Recognition of a DUF4258 domain by an antibody Fv

The binder covers a surface of the DUF4258 domain-containing protein from Actinoplanes where strands and a helix meet exposed loops, mixing charged side chains with aromatic and aliphatic ones. Every structure and binding effect described here is calculated, not measured.

Target: MTATLTPAEQQEAERLLAGLHDRGYIDYEQHKTLTAGARVRHRGQQYPEAYRDGTGNIVAVTARNERDVELVVAYDKPRFEGMSRLTVLADYHVEVIG

Starting Fv: VH: QVQLVQSGPEVKKPGASVKVSCKASGYTFTKYFISWVRQAPGQGLEWLGWIIAEYGATNYAQKFQGRVTMTTDTSTSTASMELRSLRSDDTAVYYCAREYDEDGTGGRDGFLGWFGPWGQGTLVTVSS VL: DIQMTQSPVSLSASVGDRVTITCRASQSVFRALNWYQQKPGRAPKLLIYYAHRLVTGGPSRFSGRGSETEFSLTISSLQPEDFATYYCQQGFVLPWTFGQGTKLEIK

Predicted complex (target, then binder):
Amino acid sequence: MTATLTPAEQQEAERLLAGLHDRGYIDYEQHKTLTAGARVRHRGQQYPEAYRDGTGNIVAVTARNERDVELVVAYDKPRFEGMSRLTVLADYHVEVIG
Amino acid sequence: QVQLVQSGPEVKKPGASVKVSCKASGYTFTKYFISWVRQAPGQGLEWLGWIIAEYGATNYAQKFQGRVTMTTDTSTSTASMELRSLRSDDTAVYYCAREYDEDGTGGRDGFLGWFGPWGQGTLVTVSS
Amino acid sequence: DIQMTQSPVSLSASVGDRVTITCRASQSVFRALNWYQQKPGRAPKLLIYYAHRLVTGGPSRFSGRGSETEFSLTISSLQPEDFATYYCQQGFVLPWTFGQGTKLEIK
């Protein structure tokens, strides 16, 4: 993991990754422009409005095949106080911005 | 086994209010969002809004803003939806639904675009 | 609001047939498109999410395709229990919206 995470956030990222591995996803260093540490912006409103134009970093890239790519993303801020800033997203939910 | 069990049918007059409850079991209630969706007779499905079970934060479809209130009681794992100022075109079956969770890791932040388990539905009839 | 338009509105088919139902969005929803099955008097049931992913435990005869604005649901070999109304639903922008439904009947 290349993003700066607290120890609690690292544990959560590991839990999210374990869930993905149980579903047959395997870790990738890179998938197209998607790589750990990349800056991203969220697409759509399927997440709460605070994430609508939200930015963050990719923590991990996983895939089962070319069409089933899932990312662990750490957003810069959680949507609400007390919610995690980590989530699992399909690749089309983000665009790389830097 | 995840279950959402809703309160029984209601008959109301125009201008009244109705409160439909939805009791959850078989999962950690506070990990997930609950949406409410309705279906008028012979009509399609219409989303009313969602509530975050743990925090009580809500998002209502604009059409229902001002008339709907969604709440949760985490001690009983129950979500409720109240619709006020009822009209005859509010006659419908009202469903609660939990977000789908493929791997059982709990609700991911902000991923609210699909509905997994549904309650059995509550018919609300509004007639003079 | 994103309008979801399904086609056909109704369909008659025989057990064993391959059937395809289509859904069009008024603007791109990328792959945030779900399919539900609803039998009379019952709640809808999620079948397909993210356009192509079958829910865990779902029957493998159901498959989804598409992205952006054009989507389809295919049943490869129709079974007696598949007679139902099918709805598509976009989960990309609020409010979440559903297609008008496709009623599938057995001849």

Binder residues are labelled heavy or light and numbered sequentially along each chain; unlabelled residues are the target's. The parent sequence is the best design so far, and changes only where stated.

1. Heavy Ile52 to Glu, heavy Leu112 to Gln and light Arg53 to Asn give a far looser predicted hold than the parent's. No reliable pose emerges. The candidate gives up the CDR-L2 arginine's salt bridges to Asp68 and Glu70, a plausible cost, while polar groups replace hydrophobic ones near Phe80 and Gln46.

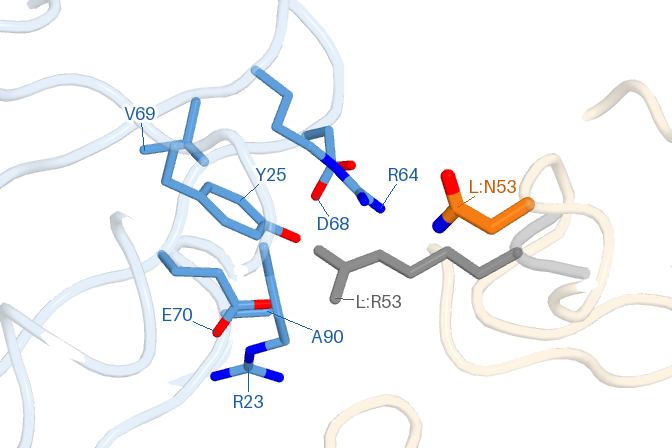
Light Arg53 to Asn near Asp68 and Glu70, with the old side chain gray, the new orange and target residues blue. These views use one predicted model apiece and draw its polar contacts as dashes; only those that persist from model to model count as bonds in the text.

2. With heavy Ile52 to Asp, light Phe92 to Asn and light Leu94 to Asn, the modelled interface weakens greatly. The binder cannot be placed with confidence. In the parent, CDR-L3 bonds to Gln45 through its backbone, and light Phe92 covers Arg43 and Gly44, which a small amide probably does poorly.

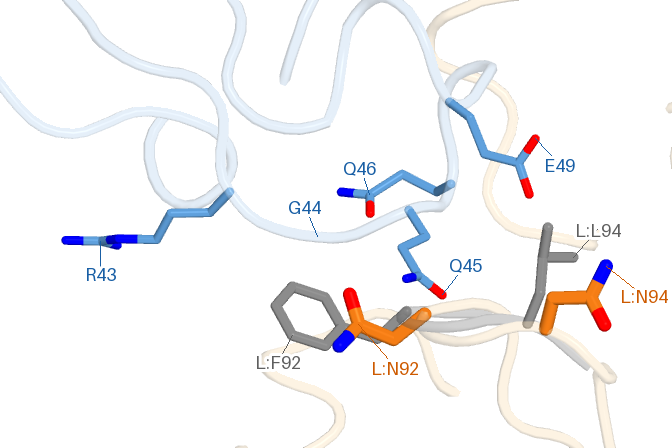
Light Phe92 to Asn and Leu94 to Asn, overlaid on the parent pose near Arg43, Gly44 and Gln45.

3. Heavy Arg108 to Asp, heavy Gly113 to Thr and light Gly91 to Ser bring a large expected loss of affinity. Docking is again uncertain. The original residues only graze the target, so contacts explain little; replacing glycines may distort CDR-H3 and CDR-L3.

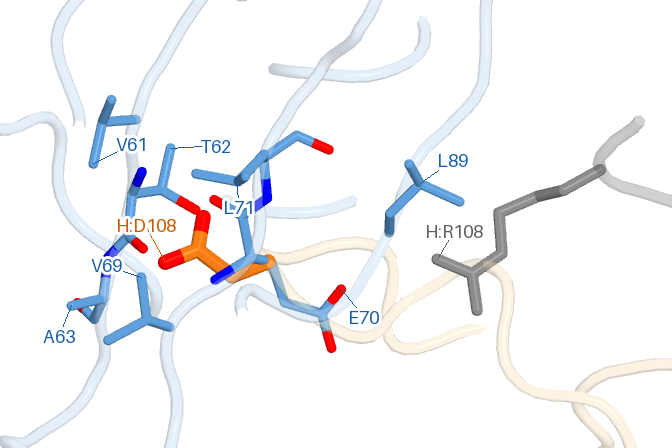
Heavy Arg108 to Asp, overlaid on the parent pose near Glu70 and Leu89.

4. The candidate with light Ala32 to Asp and light Tyr50 to Leu is predicted to bind more tightly, and becomes the parent. Where alanine merely brushed Tyr92, the CDR-L1 carboxylate hydrogen-bonds to Gln46, Tyr92 and His93. Leucine loses the tyrosine's packing on Ala90 and Tyr92, making aspartate the likelier contributor.

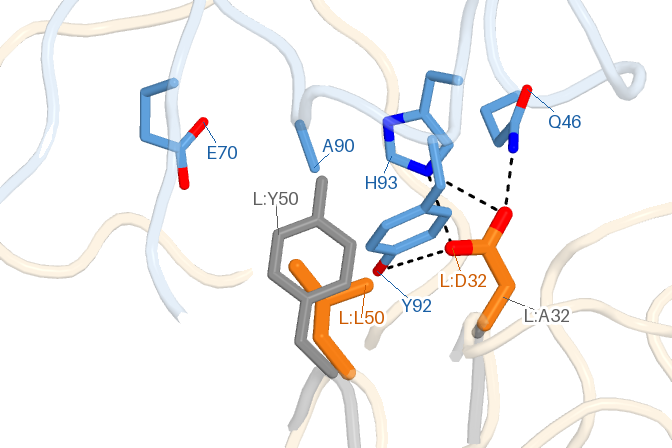
Light Ala32 to Asp and Tyr50 to Leu, with Gln46, Ala90, Tyr92 and His93.

5. Heavy Thr105 to Ser and heavy Phe111 to Leu leave the computed hold about as firm as the parent's. In CDR-H3, leucine keeps the Gln46 contact and trades a backbone bond with Tyr47 for packing on Tyr47 and Leu89. Serine's backbone bonds to Arg15. A ring at heavy 111 seems dispensable.

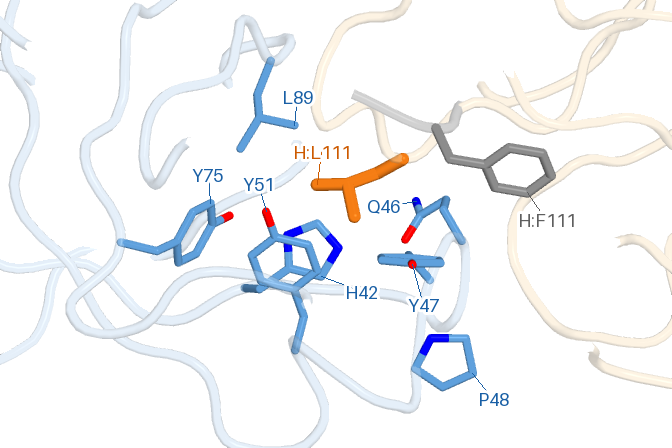
Heavy Phe111 to Leu among Gln46, Tyr47 and Leu89.

6. Heavy Gly106 to Leu, heavy Gly113 to Asp and light Phe92 to Ser weaken the modelled interface. Leucine newly reaches Leu16, Arg23 and Val88, and aspartate meets Gln46. Serine keeps the backbone bond to Gln45 but uncovers Arg43 and Gly44, which may outweigh those additions.

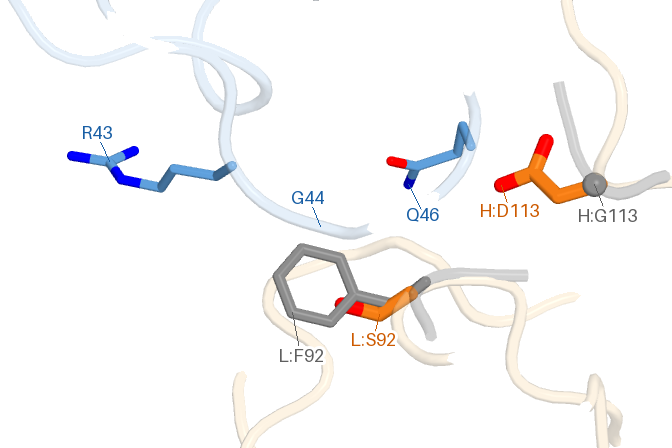
Light Phe92 to Ser and heavy Gly113 to Asp, with Arg43, Gly44 and Gln46.

7. For heavy Thr58 to Tyr with heavy Leu112 to Met, no real difference in affinity is expected. Neither residue at heavy 58 steadily touches the target. Methionine still lies against Gln46 and exchanges Tyr47 for Pro48, apparently an even trade between similar hydrophobic side chains.

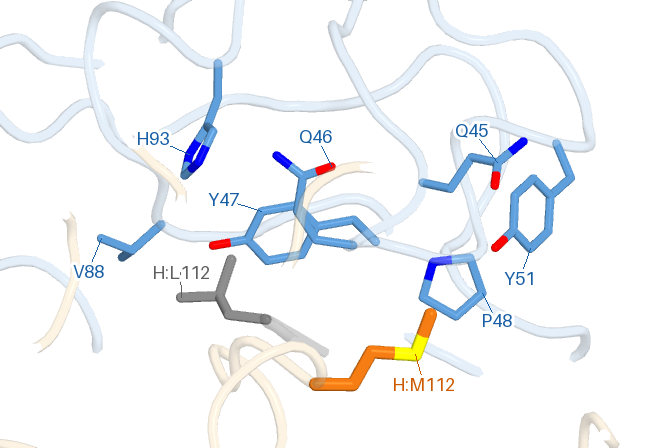
Heavy Leu112 to Met beside Gln46, Tyr47 and Pro48.

8. With heavy Glu102 to Ser, heavy Phe111 to Met and light Trp96 to Ser, predicted binding is looser. The pose shifts. A hydrogen bond to Arg23 replaces the glutamate's salt bridges to Arg23 and Arg64, methionine only skims Tyr47, and light 96 leaves Gln46. Lost charge pairing and lost packing could both contribute.

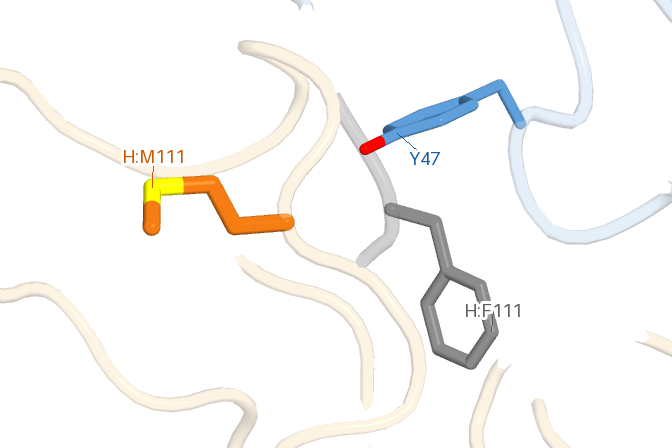
Heavy Phe111 to Met near Tyr47, with the parent overlaid on the new pose.

9. Light Asp32 to Phe, light Arg53 to Ser and light Gly91 to Asn loosen the computed hold. Phenylalanine packs against Gln46, Tyr92 and His93 but cannot supply aspartate's hydrogen bonds, and serine abandons Asp68 and Glu70. The binder moves, and heavy Glu102 leaves Arg23. A new backbone bond from light Asn91 to Gln46 evidently does not compensate.

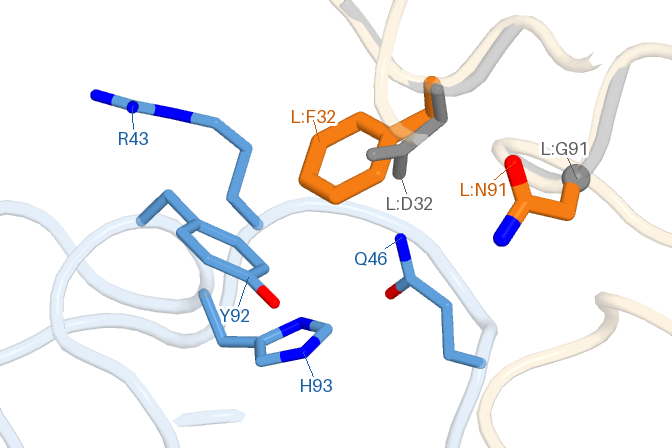
Light Asp32 to Phe and Gly91 to Asn near Gln46, Tyr92 and His93, with the parent overlaid on the new pose.

10. Heavy Glu102 to Tyr, light Phe92 to Tyr and light Trp96 to Tyr yield a weaker modelled interface. Light 92 keeps its contacts, while light 96 withdraws from Gln46. Heavy Tyr102 bonds to Arg23 and Glu70 but forms no salt bridges, and heavy Asp103 loses its own with Arg23. The basic patch seems poorly served by a neutral ring.

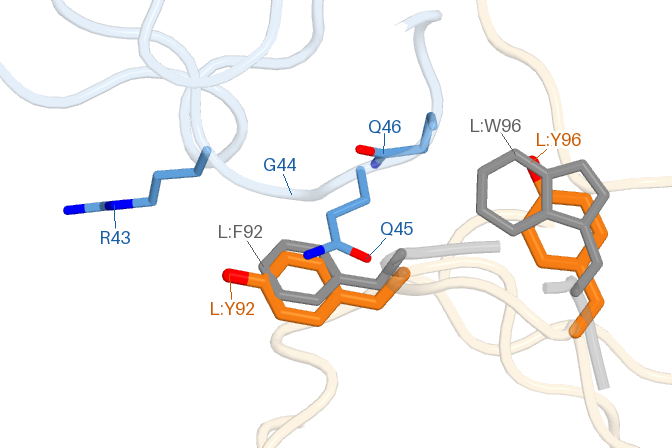
Light Phe92 to Tyr and Trp96 to Tyr along Arg43, Gly44, Gln45 and Gln46.

11. Heavy Gly106 to Leu, heavy Phe111 to Lys and light Phe30 to Tyr bring an expected gain in affinity, and are carried forward. Leucine packs on Arg23 and Val88, where glycine made no lasting contact. Lysine leaves Gln46 and Tyr47 to lie along Leu89, Ala90 and His93 and pair with Glu70. Tyrosine preserves packing on Arg43 and Tyr92. Heavy Asp101 takes over heavy Glu102's salt bridge to Arg23, and heavy Asp109 bonds to the Val88 backbone. The credit cannot be divided.

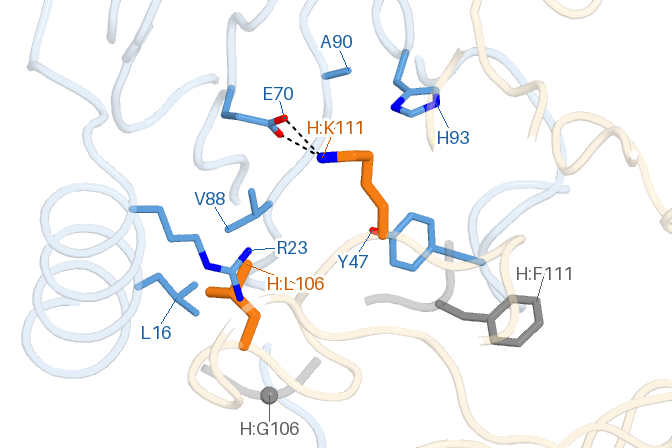
Heavy Phe111 to Lys and Gly106 to Leu near Arg23, Glu70 and Val88, with the parent overlaid on the new pose.

12. The candidate with heavy Arg108 to Tyr and heavy Lys111 to Leu is predicted to bind much like the parent, which is retained. Tyrosine keeps the Met83 contact and adds a backbone bond to Arg79. Leucine forfeits the Glu70 salt bridge but packs on Gln46, Leu89 and His93, suggesting that the charge is not essential.

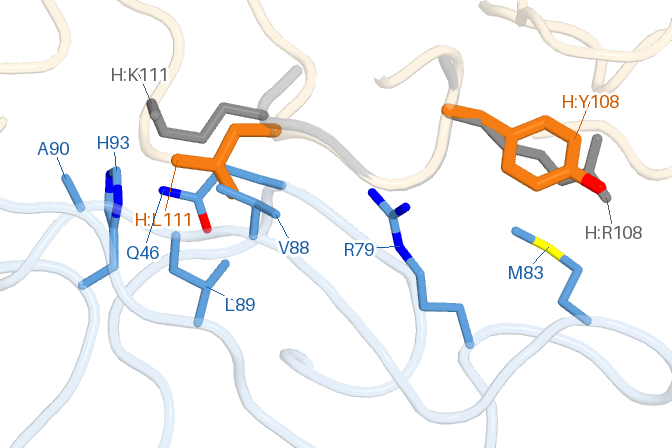
Heavy Lys111 to Leu and Arg108 to Tyr, with Arg79, Met83, Leu89 and His93.

13. Light Asp32 to Tyr and light Val93 to Asp make the computed hold far looser. No dependable pose is found. Tyrosine is probably too bulky for aspartate's niche among Gln46, Tyr92 and His93, though placing a charge where valine rested on Gln45 may also matter.

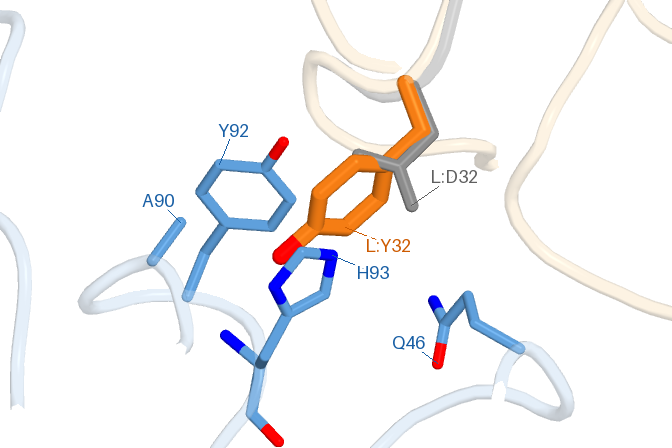
Light Asp32 to Tyr, overlaid on the parent pose among Gln46, Tyr92 and His93.

14. Heavy Ile52 to Asn, heavy Glu102 to Asp and heavy Gly110 to Arg greatly weaken the modelled interface. Asparagine retreats from Phe80, and the shorter acid no longer reaches Arg64. Arginine only grazes Pro48 and Met83, and may displace CDR-H3, which loses the heavy Asp101 bridge to Arg23 and the backbone bond to Val88.

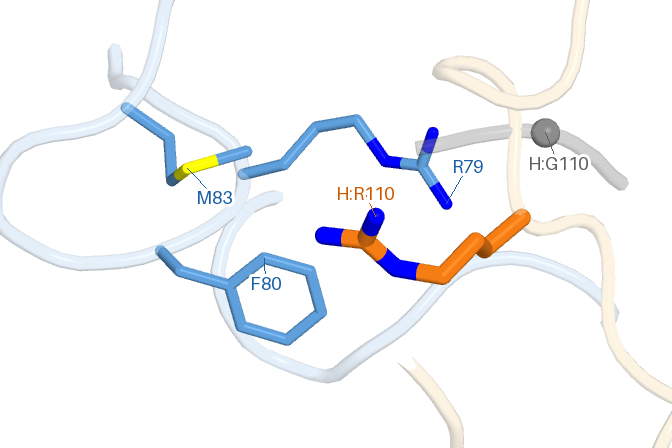
Heavy Gly110 to Arg near Arg79, Phe80 and Met83, with the parent overlaid on the new pose.

15. With heavy Lys111 to Leu, heavy Leu112 to Ile and light Leu50 to Tyr, affinity is expected to rise, and the candidate becomes the parent. Leucine gives up Glu70 and nestles among His42, Tyr47, Leu89 and His93. Isoleucine packs on Tyr47, previously only brushed, and the restored tyrosine covers Ala90 and His93. Since heavy Leu111 brought no gain in candidate 12, its companions probably matter.

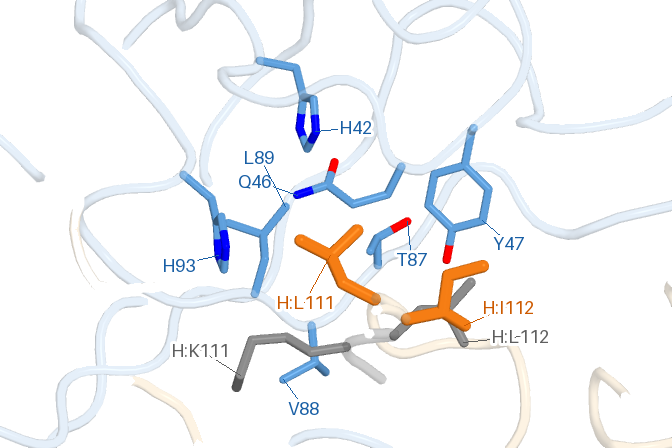
Heavy Lys111 to Leu and Leu112 to Ile, with His42, Tyr47, Leu89 and His93.

16. Heavy Phe33 to Leu, heavy Thr105 to Asn and heavy Leu111 to Phe lead to looser predicted binding. Heavy 33 in CDR-H1 loses Tyr47, asparagine drops threonine's hydrogen bond to Arg23, and phenylalanine makes no stable contact. The ring engaged the target in earlier parents, so its fit probably depends on the surrounding loop.

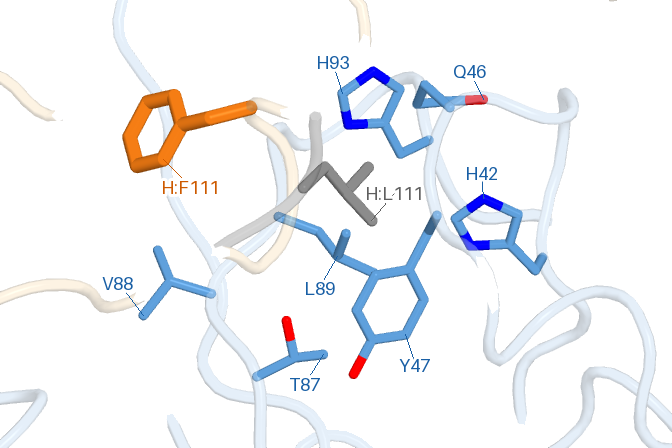
Heavy Leu111 to Phe near His42, Tyr47, Leu89 and His93.

Candidate 15 is the best overall, with a confidently modelled interface and far stronger predicted binding than the start. It carries heavy Leu106, Leu111 and Ile112, and light Tyr30 and Asp32.

Final Fv: VH: QVQLVQSGPEVKKPGASVKVSCKASGYTFTKYFISWVRQAPGQGLEWLGWIIAEYGATNYAQKFQGRVTMTTDTSTSTASMELRSLRSDDTAVYYCAREYDEDGTLGRDGLIGWFGPWGQGTLVTVSS VL: DIQMTQSPVSLSASVGDRVTITCRASQSVYRDLNWYQQKPGRAPKLLIYYAHRLVTGGPSRFSGRGSETEFSLTISSLQPEDFATYYCQQGFVLPWTFGQGTKLEIK

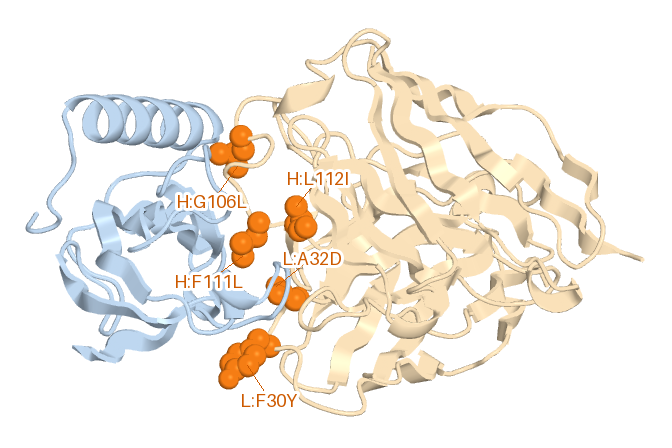
The final complex, with the target pale blue, the binder pale orange and side chains that differ from the start as orange spheres.

The predictions favor complementary charges: acids at heavy 101 to 103 facing Arg23 and Arg64, with glutamate's reach at heavy 102, and light Arg53 facing Asp68 and Glu70. Light 32 suits a compact hydrogen-bond acceptor among Gln46, Tyr92 and His93. Aliphatic side chains suit heavy 106 against Val88, heavy 111 and 112 around Tyr47, and heavy 52 against Phe80. Aromatic rings suit light 30 and 92 over Arg43, light 50 over Ala90, and heavy 33 against Tyr47.

The predictions disfavor rings at light 32, polar residues at heavy 52, small residues at light 92, removing the charge at heavy 102 or light 53, and replacing glycine at heavy 110, heavy 113 or light 91. Every candidate combines substitutions, so each preference remains an inference.